Editing a minibinder against the helicase domain of a viral termination factor

The target is the helicase ATP-binding domain of the African swine fever virus termination factor NPH-I homolog: IGQGENTRGLLIYHQMGMGKTILSLSLAISLSHIYNPILIAPKSLHSNFQQSLLKLIKLLYPETTDPSKELQKISRRFRFVSLDAYNMGQQIIKAGGSLNGCLLIVDEAHNLFRGIINSANDKTNARQLYNNIMQAKNIRILFLTGTPCSKDPFEMVPCFNMLSGR

The starting binder has 71 residues: MKIYFKDGKNRVRIESVDDFINILAERAENGKITPKQIKQVPRDIVRGFMETEGDEIEVPFPKGASMVILL

Co-folded model of the target and the binder:
């Protein structure tokens, strides 16, 4: 669903609250056997997401004596990345130098869109991510934002380009 | 976005991820949901977001309960 050549993801443009974490967990659980998940979110959310995932794993595998091992199985394909990280490009590119086969979840996606528009060159994290997304094949994208983008409608141009692949 | 859990006449707001996980844990402890069914819940949540045409997603749970997501 939503996987036609004209669309490869979704923008969810509502105040998300805790719904974004529940959706992200749901995508990680349901799709990690097909896609390598990458969560781009503030670093403060990374440990909370992992703790929540561990709790959910205990419910999914109640007979296991080692829930951390089940978490590692899921997490070895999971990357948690901050948009502000100095080495963000290296953190999000899997071996082979592309986003092919990835499920990309971008929290507070308006920051990515603004970064793409406002970058003076292609060396910023936002522009590097944009270019890698535009070149990727077999990528699935979820953009999450609760912040109105009414100040600059041009923010939607890079968003639609990334979702369409054009 | 507001999320509720409905079970008969009971309606509980889910205000945190811990609330969501605790509801799953309580239902599993009381025999109202199995681990296999818990694995299906994430899939149904994703399907709801992909297929919704309106402001509301209703995610079915076993034993007549549901989770309602108001977009």
């Amino acid at each position: 669903i939503g996987q036609g050549e004209n669309t490869r993801g979704l923008l969810i443009y509502h105040q998300m609250g805790m719904g974004k974490t529940i959706l992200s967990l749901s995508l990680a659980i349901s799709l990690s056997h097909i896609y390598n998940p990458i969560l781009i979110a503030p670093k403060s959310l990374h440990s909370n997401f992992q703790q929540s995932l561990l709790k959910l794993i205990k419910l999914l595998y109640p007979e296991t004596t080692d829930p951390s091992k089940e978490l590692q199985k899921i997490s070895r394909r999971f990357r948690f990345v901050s948009l502000d990280a100095y080495n963000m490009g290296q953190q999000i590119i899997k071996a082979g130098g592309s986003l092919n086969g990835c499920l990309l979840i971008v929290d507070e996606a308006h920051n990515l869109f603004r970064g793409i528009i406002n970058s003076a060159n292609d060396k910023t994290n936002a522009r590097q991510l944009y270019n890698n997304i535009m070149q990727a094949k077999n990528i699935r994208i979820l953009f999450l934002t609760g912040t109105p983008c009414s100040k600059d409608p041009f923010e939607m141009v890079p968003c639609f380009n990334m979702l369409s692949g054009r | 976005m507001k999320i509720y859990f409905k079970d008969g006449k009971n309606r509980v707001r889910i205000e945190s991820v811990d609330d969501f996980i605790n509801i799953l844990a309580e239902r599993a402890e009381n025999g109202k949901i199995t681990p296999k069914q818990i694995k299906q819940v994430p899939r149904d949540i994703v399907r709801g977001f992909m297929e919704t045409e309106g402001d509301e997603i209703e995610v079915p749970f076993p034993k007549g309960a549901s989770m309602v997501i108001l977009l």

The site is mostly helical and rich in nonpolar side chains. The binder's first helix runs past the target's Met18, Thr21, Ile22, Ser52, Lys55 and Leu59, while its second lies against Leu23, Ser26, Leu27, Ile29 and Leu60. Every structure and binding effect here is computed, and none is measured. Each candidate is made from the best design so far, the parent, and compared with it.

The first candidate changes the binder's Phe49 to Met, and it scores below the parent. Both side chains, on the second helix, touch the target's Ile12 and Leu23. A flexible chain may fill this spot less snugly than a ring, though the contacts show no difference.

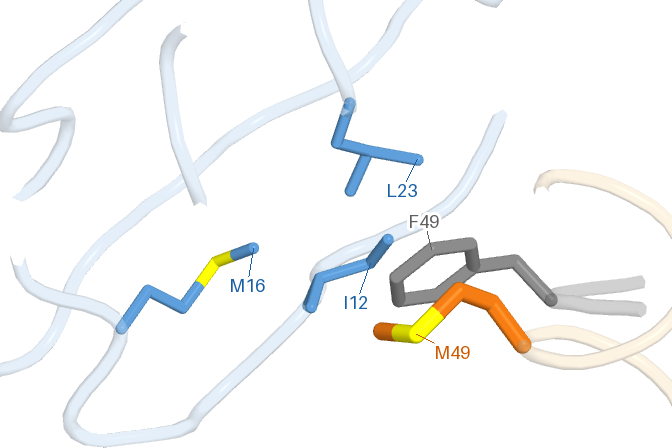
Phe49 to Met beside the target's Ile12, Met16 and Leu23, with the old side chain gray, the new one orange and target residues blue. In every panel, a dashed line is a polar contact in that particular model; a bond that most other predictions lack is treated as absent in the text.

Leu71 to Tyr, at the binder's C-terminus, is expected to hurt. The ring meets the target's His14 just as leucine does, but the first helix's contacts shift: Ile21 leaves the target's Ser52, and Leu24 replaces Ala25 against the target's Leu59. The larger residue may disturb how the binder sits.

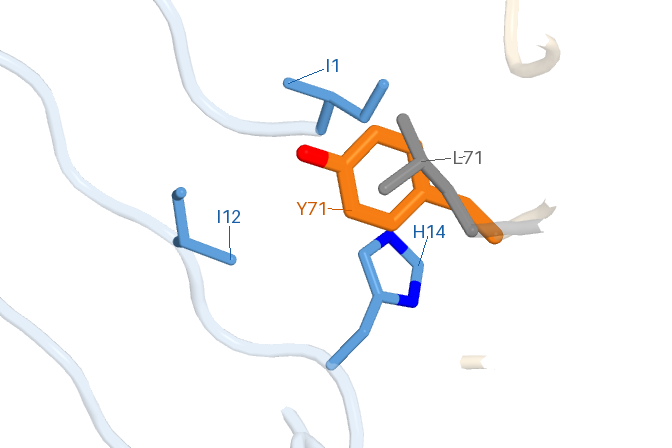
Leu71 to Tyr, with the target's Ile1, Ile12 and His14.

Asp18 to Phe and Pro35 to Ala together come out far behind in the prediction. In the parent, Asp18 on the first helix forms a salt bridge with the target's Lys55, and Pro35 on the second rests against the target's Pro62. The candidate cannot be placed reliably on the target. Losing the charge pair is a plausible cause, but either edit could be responsible.

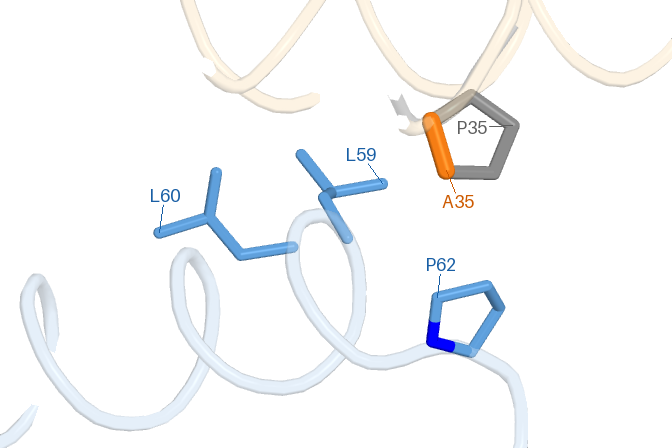
Pro35 to Ala, with the target's Leu59, Leu60 and Pro62.

With Phe49 to Tyr, the design is expected to be a much weaker binder, and its position on the target becomes uncertain. Tyrosine adds only a hydroxyl, but that polar group would probably be buried near the target's Ile12 and Leu23, whose side chains cannot hydrogen bond with it.

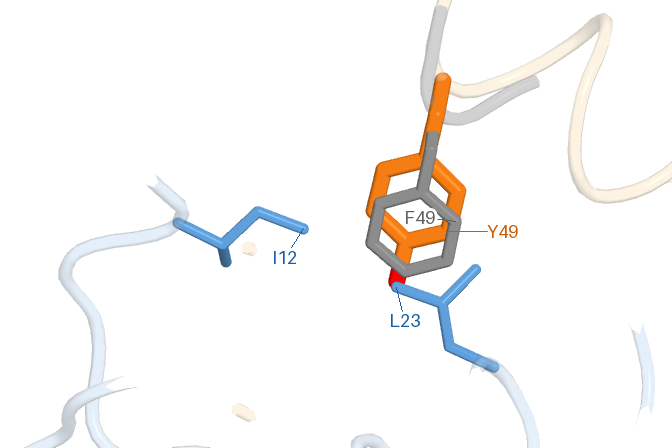
Pro42 aside, Phe49 to Tyr is laid onto the parent's pose, with the target's Ile12 and Leu23.

Pro42 to Leu, in the second helix, scores far above the parent. Proline touches the target's Ser26 and Ile29, and leucine keeps both while reaching Leu56. The binder's Ile45 also gains contact with the target's Ile22. The longer side chain probably fills a nonpolar hollow between target helices, and removing a proline may steady the binder's own helix. This candidate becomes the parent.

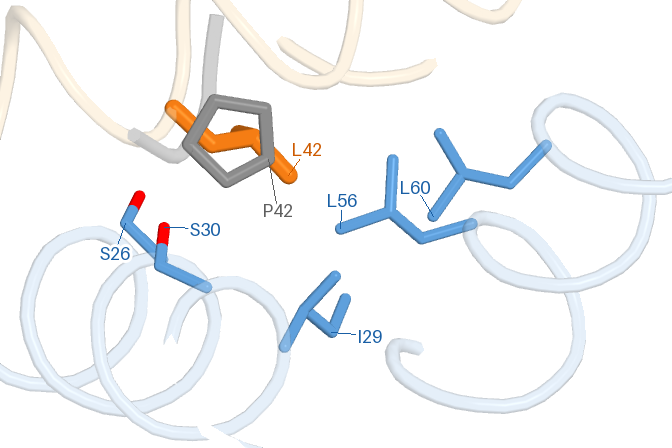
Pro42 to Leu among the target's Ser26, Ile29, Ser30, Leu56 and Leu60.

Ala25 to Val leaves the prediction about level, so the parent stays. Either residue lies against the target's Leu59 from the first helix, and the binder's Leu24 now touches it too. There seems to be room for extra bulk here, but little reward.

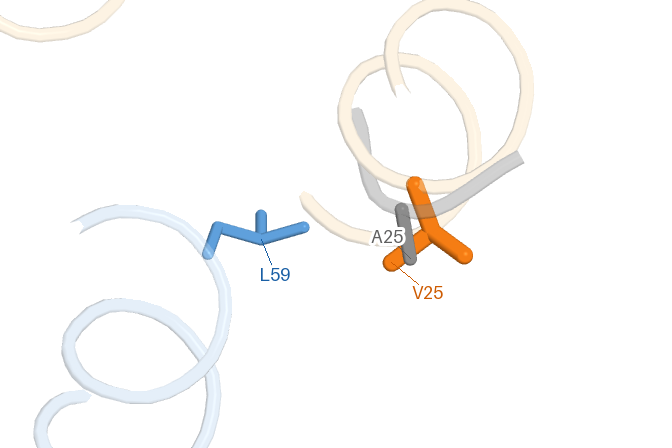
Ala25 to Val next to the target's Leu59.

The pairing of Phe20 to Ile with Leu71 to His is expected to hurt. On the first helix, isoleucine keeps the ring's contact with the target's Ile22, while at the terminus histidine loses a faint one with the target's His14. Although some contacts form elsewhere, the binder's Leu42 parts from the target's Ser26 and Ile29, and Val46 also leaves Ser26. That loosening could explain the loss, but it cannot be assigned to one edit.

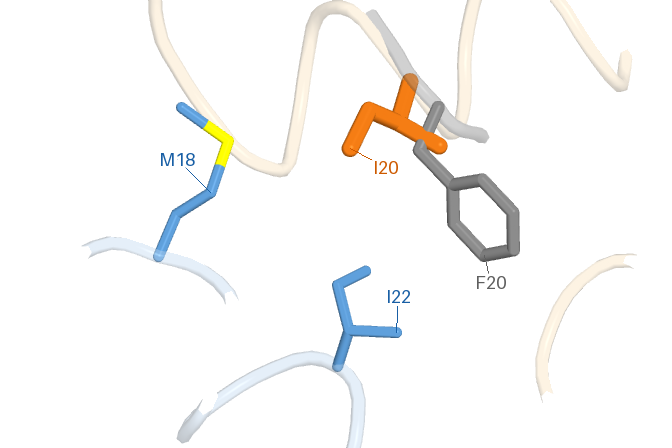
Phe20 to Ile, with the target's Met18 and Ile22.

Changing Ile21 to Asn gives a candidate that comes out behind in the prediction. From the first helix, isoleucine lies against the target's Ser52 and Lys55, whereas asparagine retains only Lys55. Even beside polar residues a nonpolar side chain can be useful, probably because it covers their carbon atoms without needing a hydrogen bond partner.

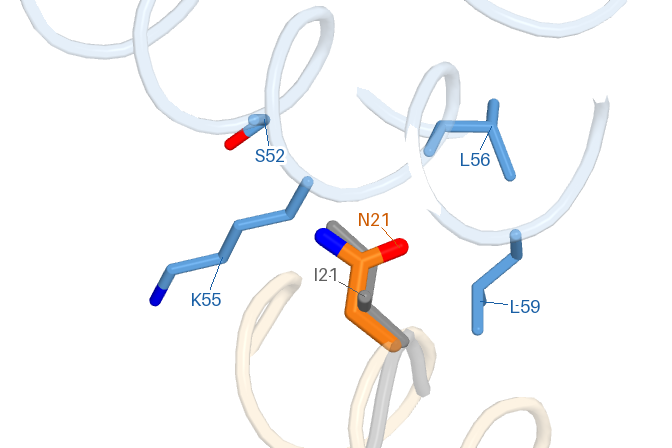
Ile21 to Asn near the target's Ser52, Lys55, Leu56 and Leu59.

Phe20 to Met combined with Ile45 to Leu scores below the parent. Methionine still meets the target's Ile22. On the second helix, leucine also keeps Ile22 but trades the target's Ser26 for Leu23, and the binder's Met50 picks up the target's Leu142. Both edits preserve nonpolar character, so shape is the likelier problem, though this candidate alone cannot say at which position.

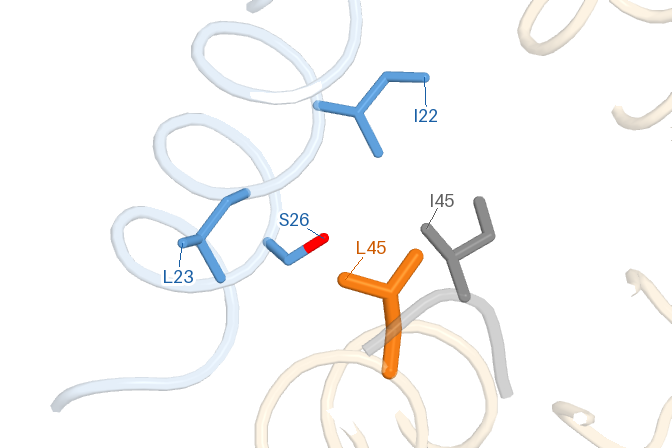
Ile45 to Leu, with the target's Ile22, Leu23 and Ser26.

Arg43 to Asp makes no real difference to the predicted binding and is not kept. Arginine only grazes the target's Ser30 from the second helix, while aspartate hydrogen bonds to it. Nearby, the binder's Lys39 swaps the target's Leu60 for Ile29. A hydrogen bond open to solvent often gains little, since water offers a similar one.

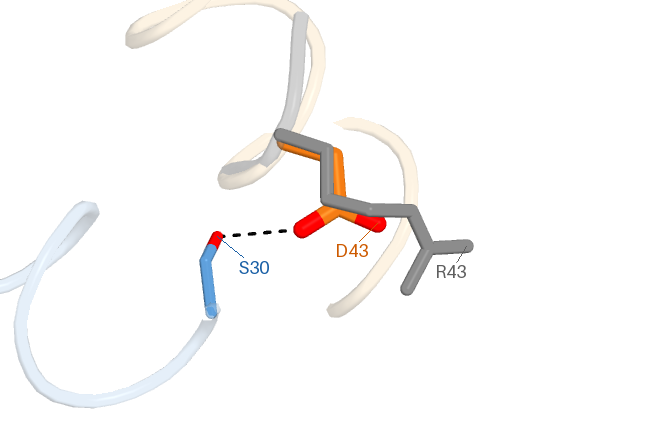
Arg43 to Asp beside the target's Ser30.

Glu15 to Gln with Ala25 to Ile scores about even with the parent. The loop residue at 15 just brushes the target's Met18, charged or not. Isoleucine at 25 behaves as valine does, touching the target's Leu59 along with the binder's Leu24.

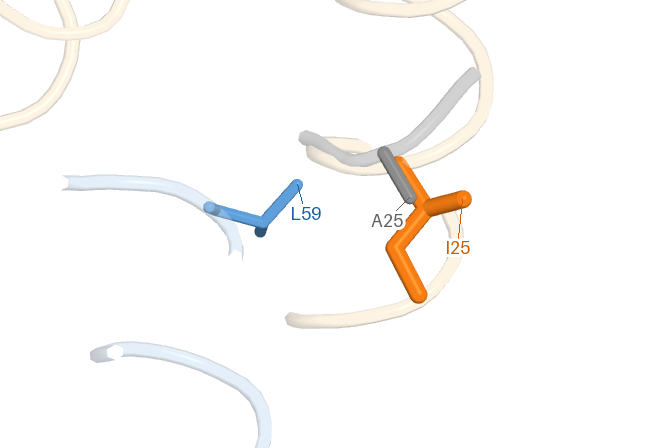
Ala25 to Ile next to the target's Leu59.

A candidate carrying Ser16 to Pro and Phe20 to Gln is expected to be a far weaker binder, and no dependable placement emerges. Ser16, in the loop before the first helix, has only slight contact with the target's Met18, while Phe20 covers the target's Ile22. Proline could strain the loop, and glutamine puts a polar amide against a nonpolar partner. Either might do the damage.

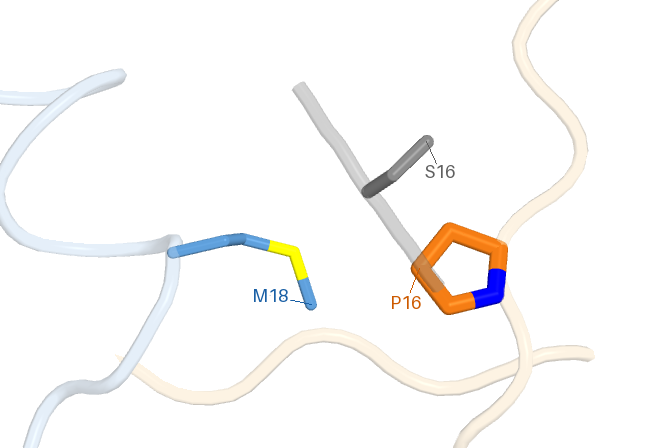
Ser16 to Pro laid onto the parent's pose, with the target's Met18.

Ser16 to Trp and Lys39 to Trp together are expected neither to help nor to hurt. Trp16 settles against the target's Met18, and Trp39, on the second helix, adds the target's Ile29 and Tyr61 to lysine's contact with Leu60. However, the binder's Ile3 and Val17 both lose Met18, so the new contacts may partly just replace old ones.

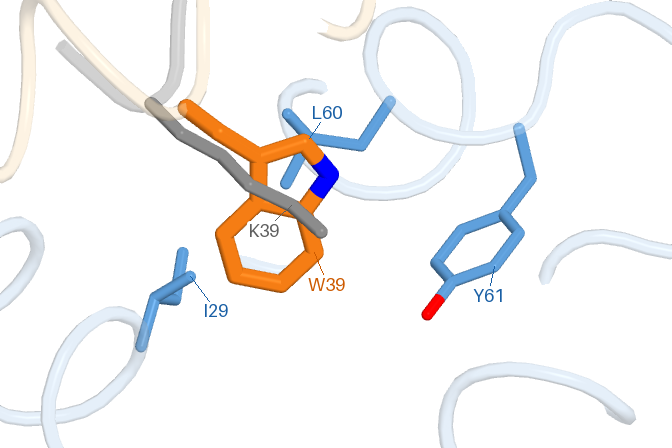
Lys39 to Trp, with the target's Ile29, Leu60 and Tyr61.

Ala25 to Leu plus Leu71 to Ile also ties with the parent, near enough. Leu25 stays against the target's Leu59, again joined by the binder's Leu24, and Ile71 makes firmer contact with the target's His14. None of the three larger side chains tried at 25 has brought a predicted gain.

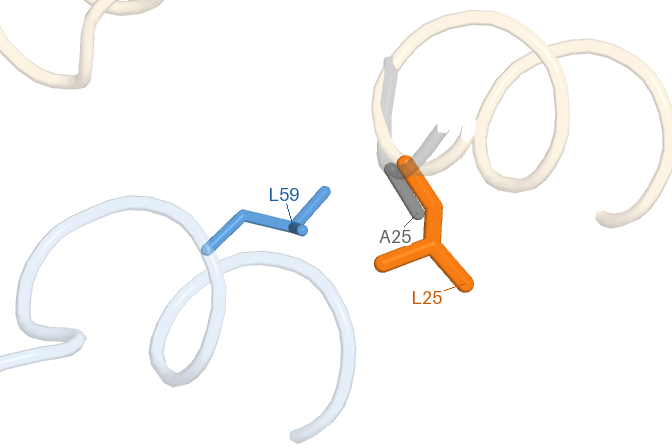
Ala25 to Leu next to the target's Leu59.

Phe20 to Met on its own leaves the expected binding roughly unchanged. Methionine holds the contact with the target's Ile22, although the binder's Val17 and Lys39 lose the target's Met18 and Leu60, respectively. A ring appears unnecessary at 20. The earlier loss with Phe20 to Met and Ile45 to Leu therefore points to the edit at 45, or to the combination.

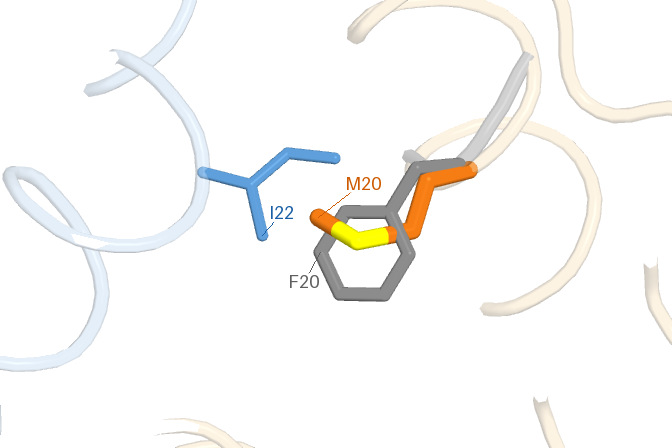
Phe20 to Met beside the target's Ile22.

Phe20 to Asp scores far below the parent, and the binder no longer finds a convincing position. A short, charged side chain is poorly suited to covering the target's Ile22. Given that methionine is tolerated and the glutamine candidate also fares badly, this position seems to need nonpolar bulk.

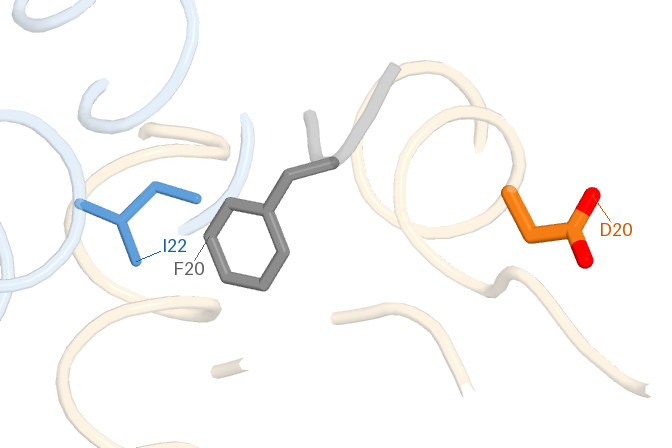
Phe20 to Asp laid onto the parent's pose, with the target's Ile22.

Leu42 to Ser is expected to weaken binding. Serine still touches the target's Ser26 and Ile29 but, like the original proline, falls short of Leu56, and a new contact between the binder's Arg43 and the target's Ser30 does not make up for it. This suggests that leucine offers more than the removal of a proline, and that its nonpolar reach matters.

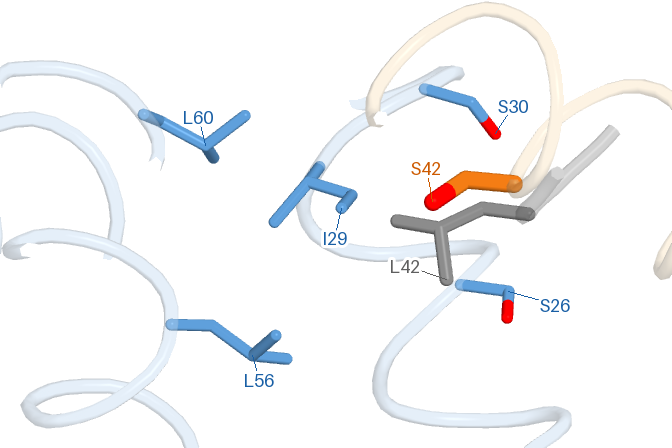
Leu42 to Ser among the target's Ser26, Ile29, Ser30, Leu56 and Leu60.

Ala28 to Lys together with Phe49 to Met comes out ahead in the prediction and becomes the parent. Alanine, on the first helix, has no lasting contact with the target. Lysine lies along the target's Leu59 and hydrogen bonds to the backbone of Leu59 and Tyr61, where a helix ends and exposed carbonyls can welcome a positive charge. Met49 touches the target's Met16 and Leu23, as phenylalanine does in the outgoing parent. The binder's Pro35, Ile38 and Met50 also gain the target's Tyr61, Leu59 and Leu27, respectively. Lysine is a tempting explanation, since Phe49 to Met alone is unfavorable in the starting design, but neither edit is isolated on this parent.

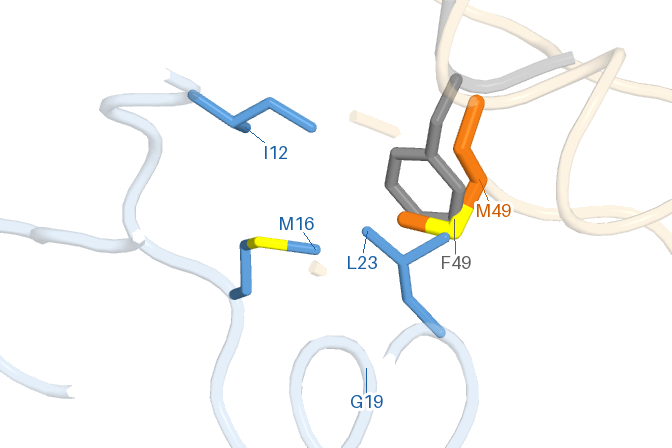
Phe49 to Met, with the target's Ile12, Met16, Gly19 and Leu23.

Val17 to His with Met49 to Phe is expected to hurt badly. On the first helix, histidine keeps valine's contact with the target's Thr21 and adds a hydrogen bond to Ser52. Phenylalanine keeps the target's Leu23 and exchanges Met16 for Ile12. Other hydrogen bonds appear, but the binder's Lys28 loses its bonds to the target backbone. Because earlier parents carry Phe49, suspicion falls on the bulkier histidine shifting the helix, though the edits are not separated.

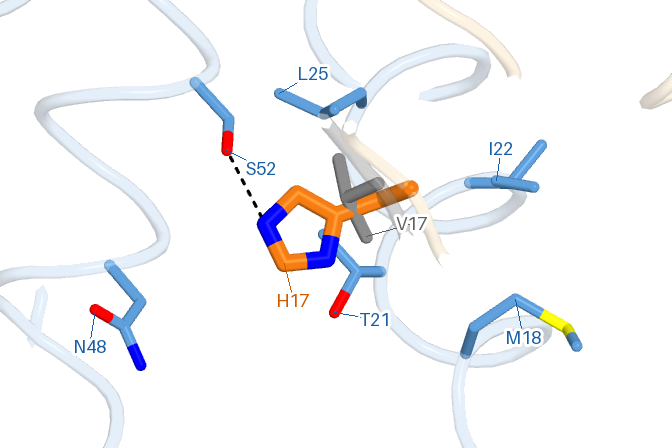
Val17 to His near the target's Met18, Thr21, Ile22, Leu25, Asn48 and Ser52.

The best design overall carries Pro42 to Leu, Ala28 to Lys and Phe49 to Met. It scores far above the start, and its interface is predicted with confidence: MKIYFKDGKNRVRIESVDDFINILAERKENGKITPKQIKQVLRDIVRGMMETEGDEIEVPFPKGASMVILL

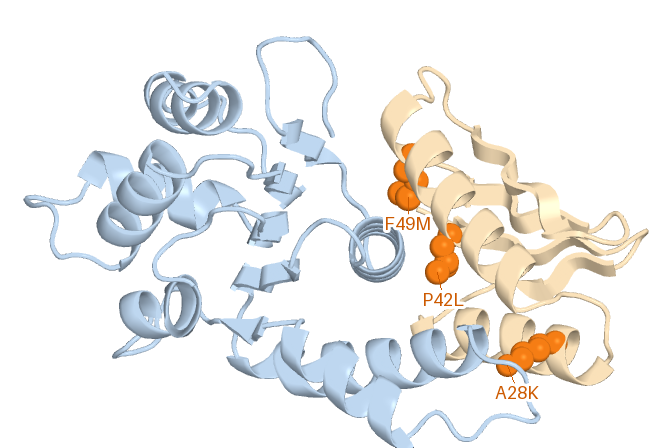
The final complex, with the target pale blue, the binder pale orange and the side chains that differ from the start as orange spheres.

The predictions favor a binder that lays two largely nonpolar helical faces on this target. The clearest preference is for leucine at binder position 42, reaching past the target's Ser26 and Ile29 to Leu56. Position 20 wants a sizable nonpolar side chain, Phe or Met, against the target's Ile22. Isoleucine suits 21, by the target's Ser52 and Lys55, and probably 45, by Ile22 and Ser26. Position 49 takes Phe or Met against the target's Leu23, with the better choice possibly depending on the rest of the design. Around this core, the best design has Asp18 paired with the target's Lys55 and Lys28 bonded to the backbone of the target's Leu59 and Tyr61, although neither is tested alone.

The predictions argue against polar replacements at binder positions 20, 21, 42 and 49, against tyrosine at 71 and, less certainly, against histidine at 17. Extra bulk at 25, paired tryptophans at 16 and 39, and a hydrogen bond from 43 bring no expected gain, so an added contact is not enough reason to keep an edit.